# Substitutions in a nanobody designed against YnfN

Target, protein YnfN from Enterobacteriaceae: MRKLIVFFNGNDPYLIEVGEHLDSLRLEYPDTTNIDLQIMSFLYPGRDIIEECFFASDRQLDEREIIQAREMLY

Starting binder, a 118-residue nanobody (VHH): EVQLVESGGGLVQPGRSLTLSCAASGFTVSDRGMGWYRQAPGKQRELVAAITDTLKIYADSVKGRFTISRDNAKNSIYLQMNSLRPEDTALYYCAAGDGASSLSFDYWGQGTQVTVSS

Here is the predicted structure of the unmutated complex.
């Protein structure tokens, strides 16, 4: 499985494990409306190697937000 | 002790429906993030759906066909599976996290088999 960081509805980011070939998710807001989010990747500069970091977001993100979420959740 | 017991699996024809149930004990289902995962023979376990107080998540392969839900009175979660396809054939697992917003799952049931075949 692959780790995925989810940014959704202005909440703190979530960490979830998903299938490695998954391209998108459907998320449901509390009011039952839906959004389809594409899984994106970011090259995270790990300690020894560059690591692929996967995320999905319902908003535009700064790279620093993705880095901060990974450091907090991993 | 935390326990998760899945039920409702079986053999069904393509296009039919099933409802899976996961009865929880040792915790209250509203206190944890919960999910359904599945594993087909020769494949890795994959997310099907997840639920917290603030969101539901569906894998793309099941969106529009499957619905996750929670019944606090029965301390259970469910997976309503409509328009079943042969590729939905798998062992389906219930999972629970360690907190209300956690989708990092530490507790797993033994699974219930779903077989979709003509």

The site centred on two target strands, Y14–V18 and S24–E28, with M1, F8 and D36 also involved. In the starting design, the binder's K56, Y58 and D60 formed backbone hydrogen bonds with target E28, R26 and S24, much as neighbouring β-strands do. Binder L47, L55, I57 and L103 covered hydrophobic and aromatic side chains alongside.

Numbering is sequential along each chain and follows no antibody scheme. All structures were predicted, and the binding outcomes were computed from them rather than measured. Each variant was built on and compared with the baseline, the best design up to that point.

## K56R

Carrying K56R in CDR2, the binder was predicted to bind far worse than the starting design. K56 had rested against target E28 and paired with its backbone. With arginine, the binder adopted a different pose in which R56 only grazed target S41, F42 and L43. Both residues are positive, so charge alone was apparently insufficient. K56 stayed.

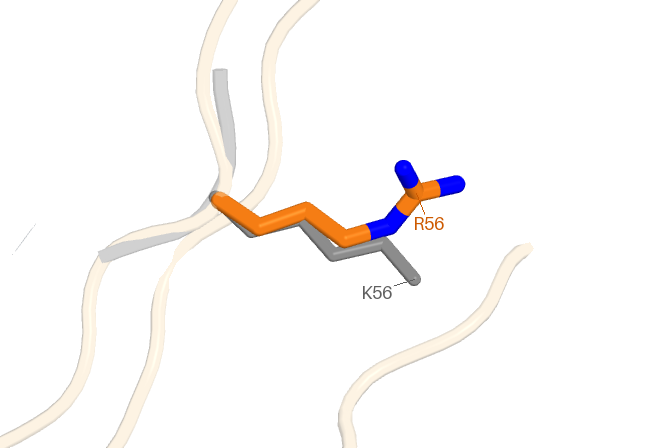
K56R with the old binder laid onto the new pose, the old side chain gray and the new one orange; target residues, blue in close-ups, are too distant to appear here. Only one of the repeated predictions is pictured each time, with dashes for its possible hydrogen bonds; a bond that most other predictions lack is treated as absent in the text.

## S104Q

With S104Q in CDR3, predicted affinity improved. Serine had scarcely reached target L15, whereas glutamine packed against it. The longer side chain probably bridged the gap, offering its methylene groups to the leucine while keeping a polar tip. S104Q entered the baseline.

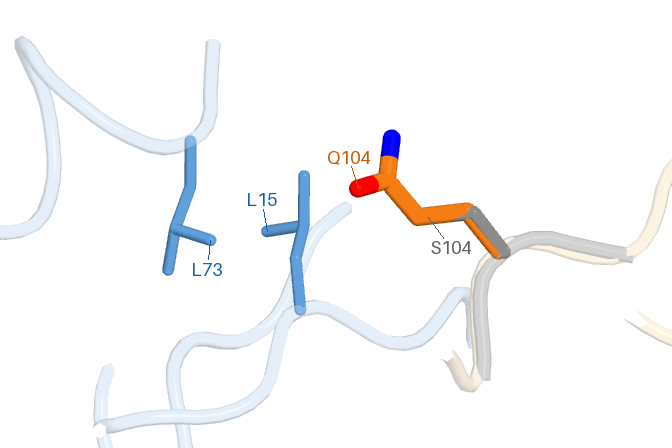
S104Q with target L15 and L73.

## I57N

The I57N substitution in CDR2 severely compromised predicted affinity. I57 had nestled against target L25 and L27, and the variant could not be placed on the target with confidence. Asparagine is of similar size but polar, and two leucine side chains offer it no hydrogen-bond partners, which may explain the loss. I57 was retained.

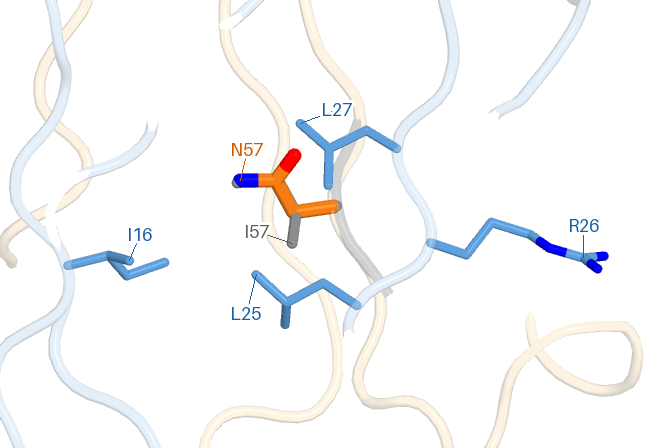
I57N laid onto the baseline pose, with target I16, L25, R26 and L27.

## Y58F

When Y58F was built into CDR2, the binder was predicted to be about as tight a partner as before. The backbone hydrogen bond to target R26 survived, although binder K63 no longer packed against target D36. The tyrosine hydroxyl therefore seemed dispensable. With nothing gained, the baseline kept Y58.

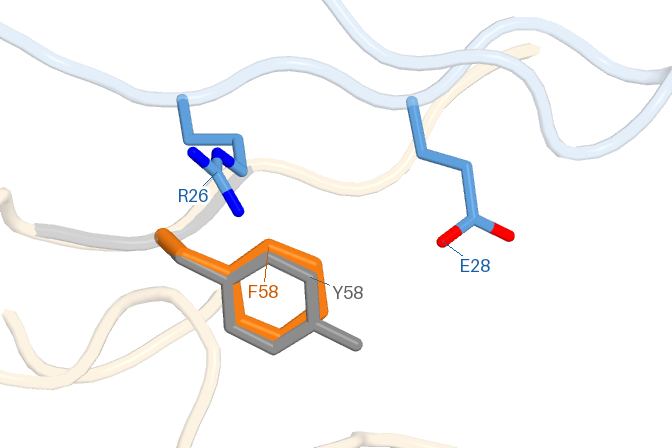
Y58F with target R26 and E28.

## Y58D

The Y58D variant was dropped, with far weaker predicted binding. No reliable pose emerged. Y58 had bonded to target R26 through its backbone, which aspartate could in principle also do, so that contact did not explain the result. Aspartate's poor fit in β-strands, its charge near target E28 or the missing ring could each have contributed.

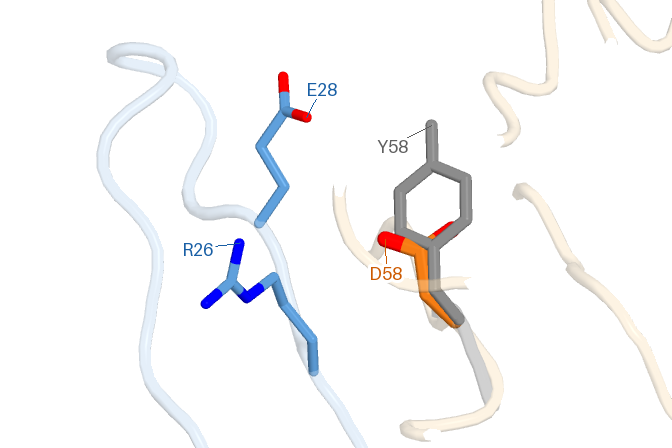
Y58D laid onto the baseline pose, with target R26 and E28.

## L103I

Carrying L103I in CDR3, the binder was expected to bind far worse than the baseline. L103 had lain against target Y14 and I16, while the isoleucine variant had no dependable placement. The two residues share size and hydrophobicity, which suggested that shape mattered: branching next to the backbone may have spoiled the fit or altered the loop. L103 stayed.

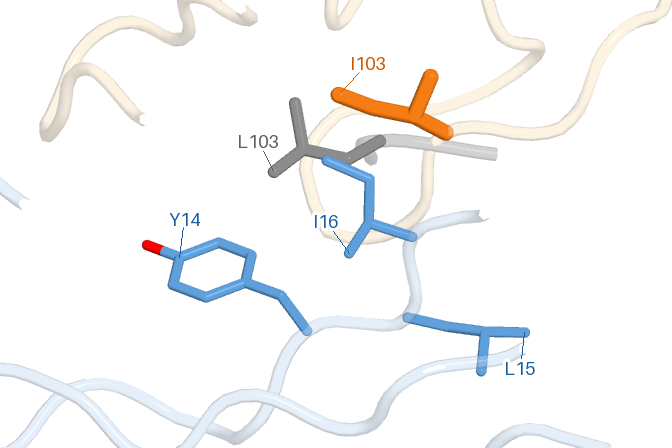
L103I with target Y14, L15 and I16.

## K56F

With K56F, computed affinity worsened sharply, and the variant was set aside. As with arginine, the pose changed, and position 56 traded its backbone bond and packing with target E28 for glancing contact with target S41, F42 and L43. A rigid, uncharged ring was probably a poor replacement for a flexible lysine beside a glutamate.

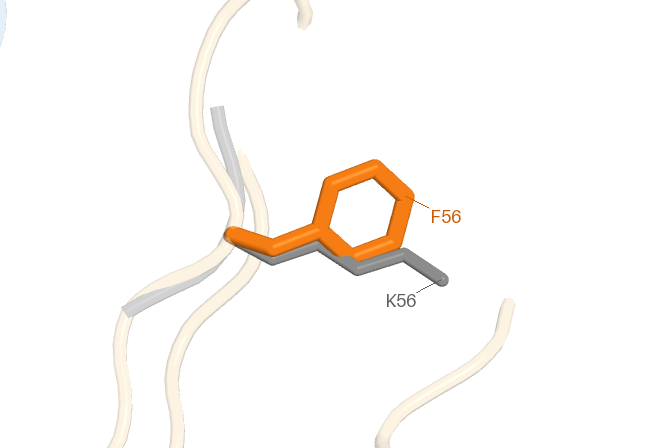
K56F with the old binder laid onto the new pose and no target residue near enough to draw.

## L103E

The L103E substitution greatly reduced predicted affinity and was not kept. Where leucine had covered target Y14 and I16, glutamate gave no trustworthy model of the complex. Removing a carboxylate from water to press it against this largely nonpolar patch was likely costly.

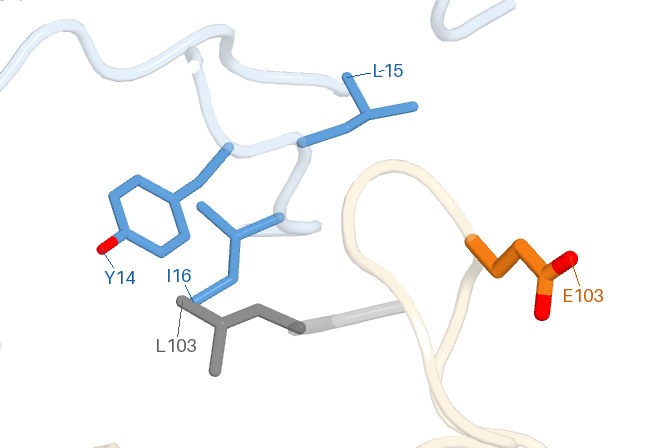
L103E laid onto the baseline pose, with target Y14, L15 and I16.

## L103Q

When L103Q was introduced, the binder became a far looser partner in the prediction, again without a convincing pose. Glutamine is neutral, so charge could not be the whole problem at this position. Together with the isoleucine and glutamate results, this implied that target Y14 and I16 favored both leucine's hydrophobicity and its shape. The baseline was unchanged.

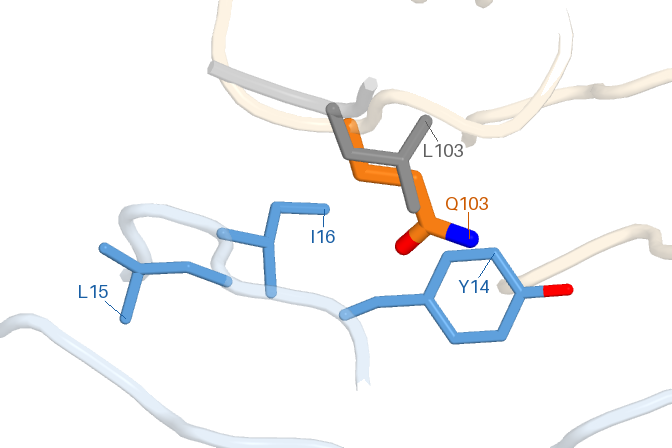
L103Q laid onto the baseline pose, with target Y14, L15 and I16.

## K56H

The K56H variant was dropped, as it was predicted to bind worse. The binder again shifted, with H56 leaving target E28 and only brushing target S41, F42 and L43. The loss was smaller than with arginine or phenylalanine, a difference the contacts did not explain. All three replacements end in broad, flat groups, so lysine's slender chain may have been important.

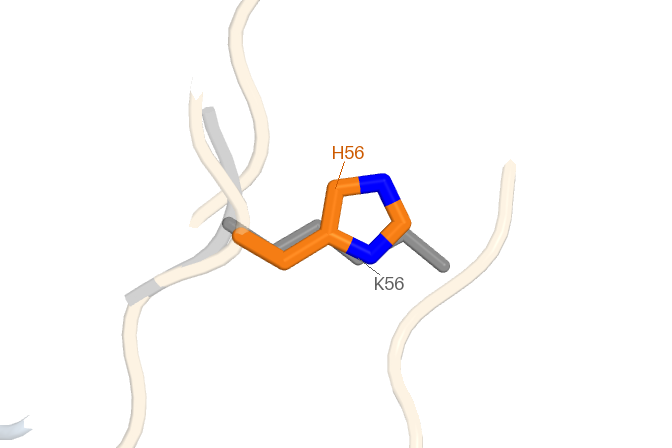
K56H with the old binder laid onto the new pose and no target residue near enough to draw.

## I57W

Carrying I57W, the binder was modelled as binding far worse than the baseline. Isoleucine's packing against target L25 and L27 gave way to an uncertain pose. Tryptophan is hydrophobic but probably too large for the space. Read alongside I57N, this suggested a need for a nonpolar side chain of moderate size, and I57 remained.

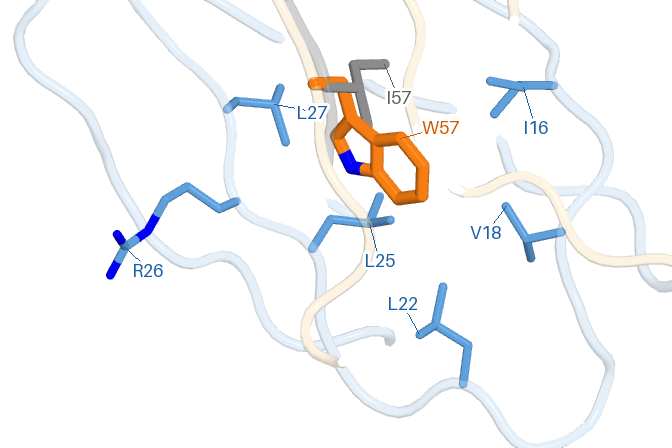
I57W laid onto the baseline pose, with target I16, V18, L22, L25, R26 and L27.

## A50Y

With A50Y in CDR2, predicted affinity fell steeply. A50 had made only marginal contact with target I16, and the tyrosine variant could not be positioned reliably. Light contact need not mean spare room, and the ring may have crowded the target or neighbouring binder residues. Alanine was kept.

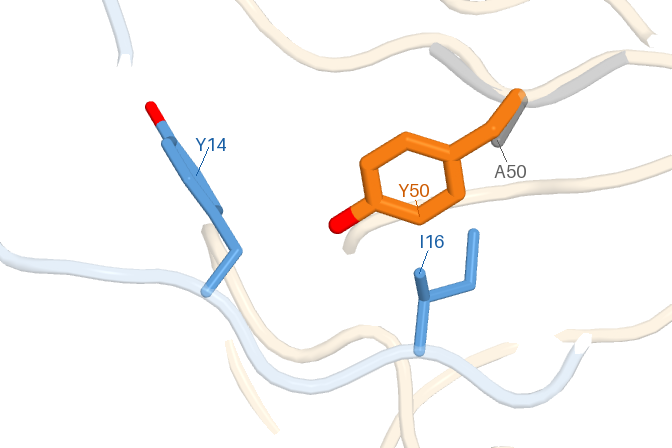
A50Y laid onto the baseline pose, with target Y14 and I16.

## S101G

The S101G substitution in CDR3 boosted predicted affinity. Serine and glycine each only skimmed target Y14, so the contacts did not account for the gain. Glycine allows backbone angles that other residues disfavor and may have let the loop settle more comfortably. S101G joined S104Q in the baseline.

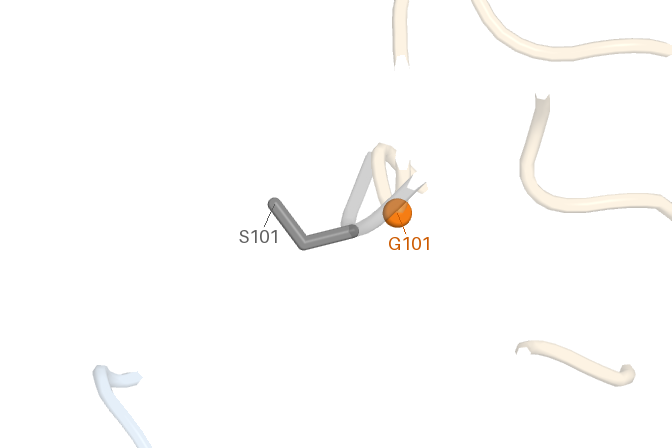
S101G, with no target residue near enough to draw.

## L55T

When L55T was placed in CDR2, the binder was predicted to be a looser partner. L55 had packed against target F8 and Y14. Threonine kept the F8 contact and formed a hydrogen bond to the backbone of target E28, but gave up Y14.

Elsewhere, binder I57 gained contact with target Y14, while binder T54 lost its hydrogen bond to that residue and binder F105 lost its packing against target I16. The new contacts apparently did not repay these losses, and L55 stayed.

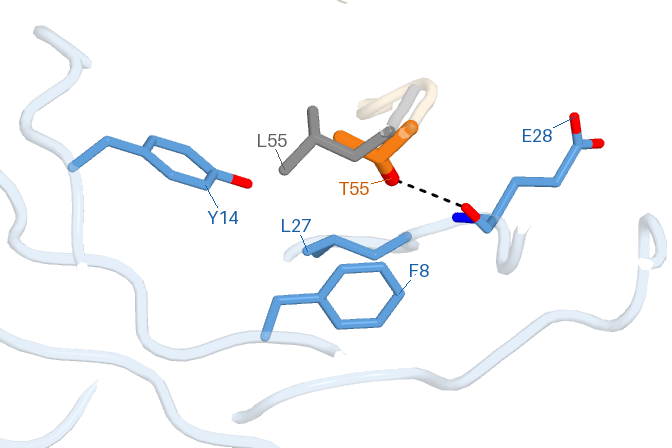
L55T with target F8, Y14, L27 and E28.

## L55S

The L55S variant was dropped, with much weaker computed binding. Serine also kept target F8 and lost target Y14, with the same changes at binder T54, I57 and F105. Unlike threonine, it made no hydrogen bond to target E28, and the baseline's salt bridge between binder K56 and E28 disappeared too. The order of leucine, threonine and serine suggested that nonpolar bulk here supported the surrounding interface.

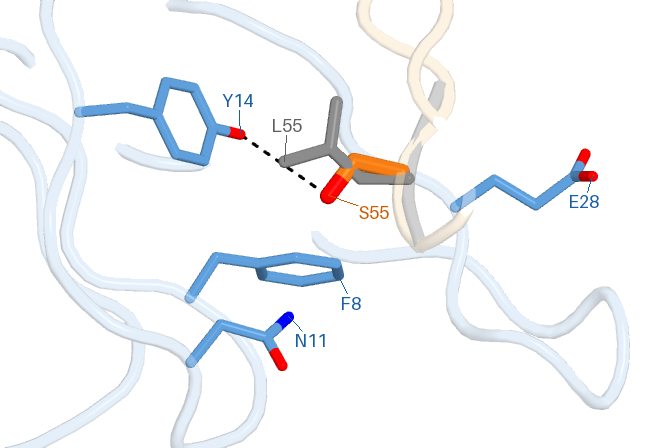
L55S with target F8, N11, Y14 and E28.

## T54L

Carrying T54L in CDR2, the binder was predicted to bind better than the baseline. Threonine's hydrogen bond to target Y14 was replaced by light contacts with target F8, N11, Y14, E28 and P30. In the binder's framework, Q44 gained a hydrogen bond to the backbone of target M1. Leucine's broader reach, perhaps with a small adjustment of the whole interface, may have outweighed the lost bond. T54L was carried forward.

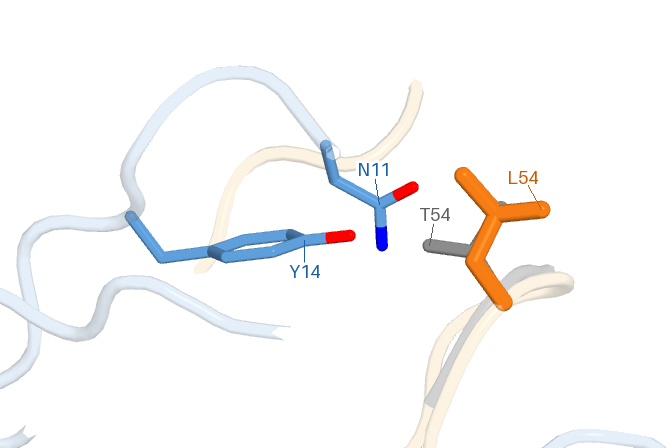
T54L with target N11 and Y14.

## T54L, S101G and S104Q together

The best design combined these three substitutions. Its modelled interface was confident, and it was predicted to bind far better than the start.

Final binder: EVQLVESGGGLVQPGRSLTLSCAASGFTVSDRGMGWYRQAPGKQRELVAAITDLLKIYADSVKGRFTISRDNAKNSIYLQMNSLRPEDTALYYCAAGDGAGSLQFDYWGQGTQVTVSS

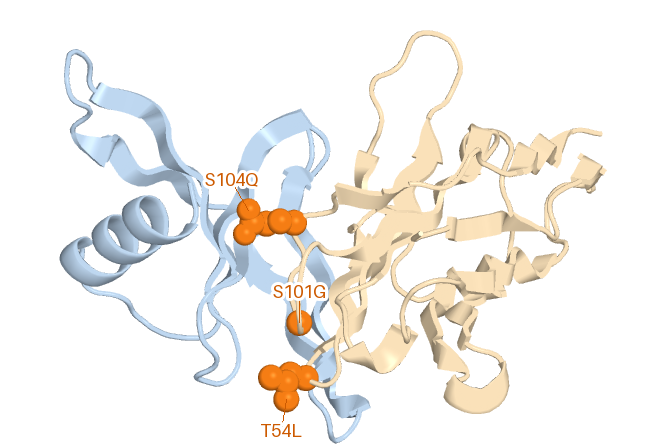
The whole final complex, with the target pale blue, the binder pale orange and the side chains that differ from the start as orange spheres.

## What the predictions favored against YnfN

The predictions favored a binder that paired with the target's S24–E28 strand through the backbones of positions 56, 58 and 60. Lysine was preferred at 56, where it also formed a salt bridge with target E28, and either tyrosine or phenylalanine served at 58. Binder Y37, Q44, L47, D60, K63 and F105 supplied further contacts but were not varied.

Beside that pairing, the target favored closely fitted hydrophobic side chains: binder L55 on target F8 and Y14, I57 on target L25 and L27, and L103 on target Y14 and I16. Around this core, predicted binding benefited from glutamine at 104 reaching target L15, glycine at 101 and leucine at 54.

The binder changes to avoid, by these predictions, were polar residues at 55, 57 or 103, acidic residues at 58 or 103, and large rings at 50 or 57. Every replacement tried for K56 was disfavored, and even the seemingly conservative K56R and L103I carried large predicted costs.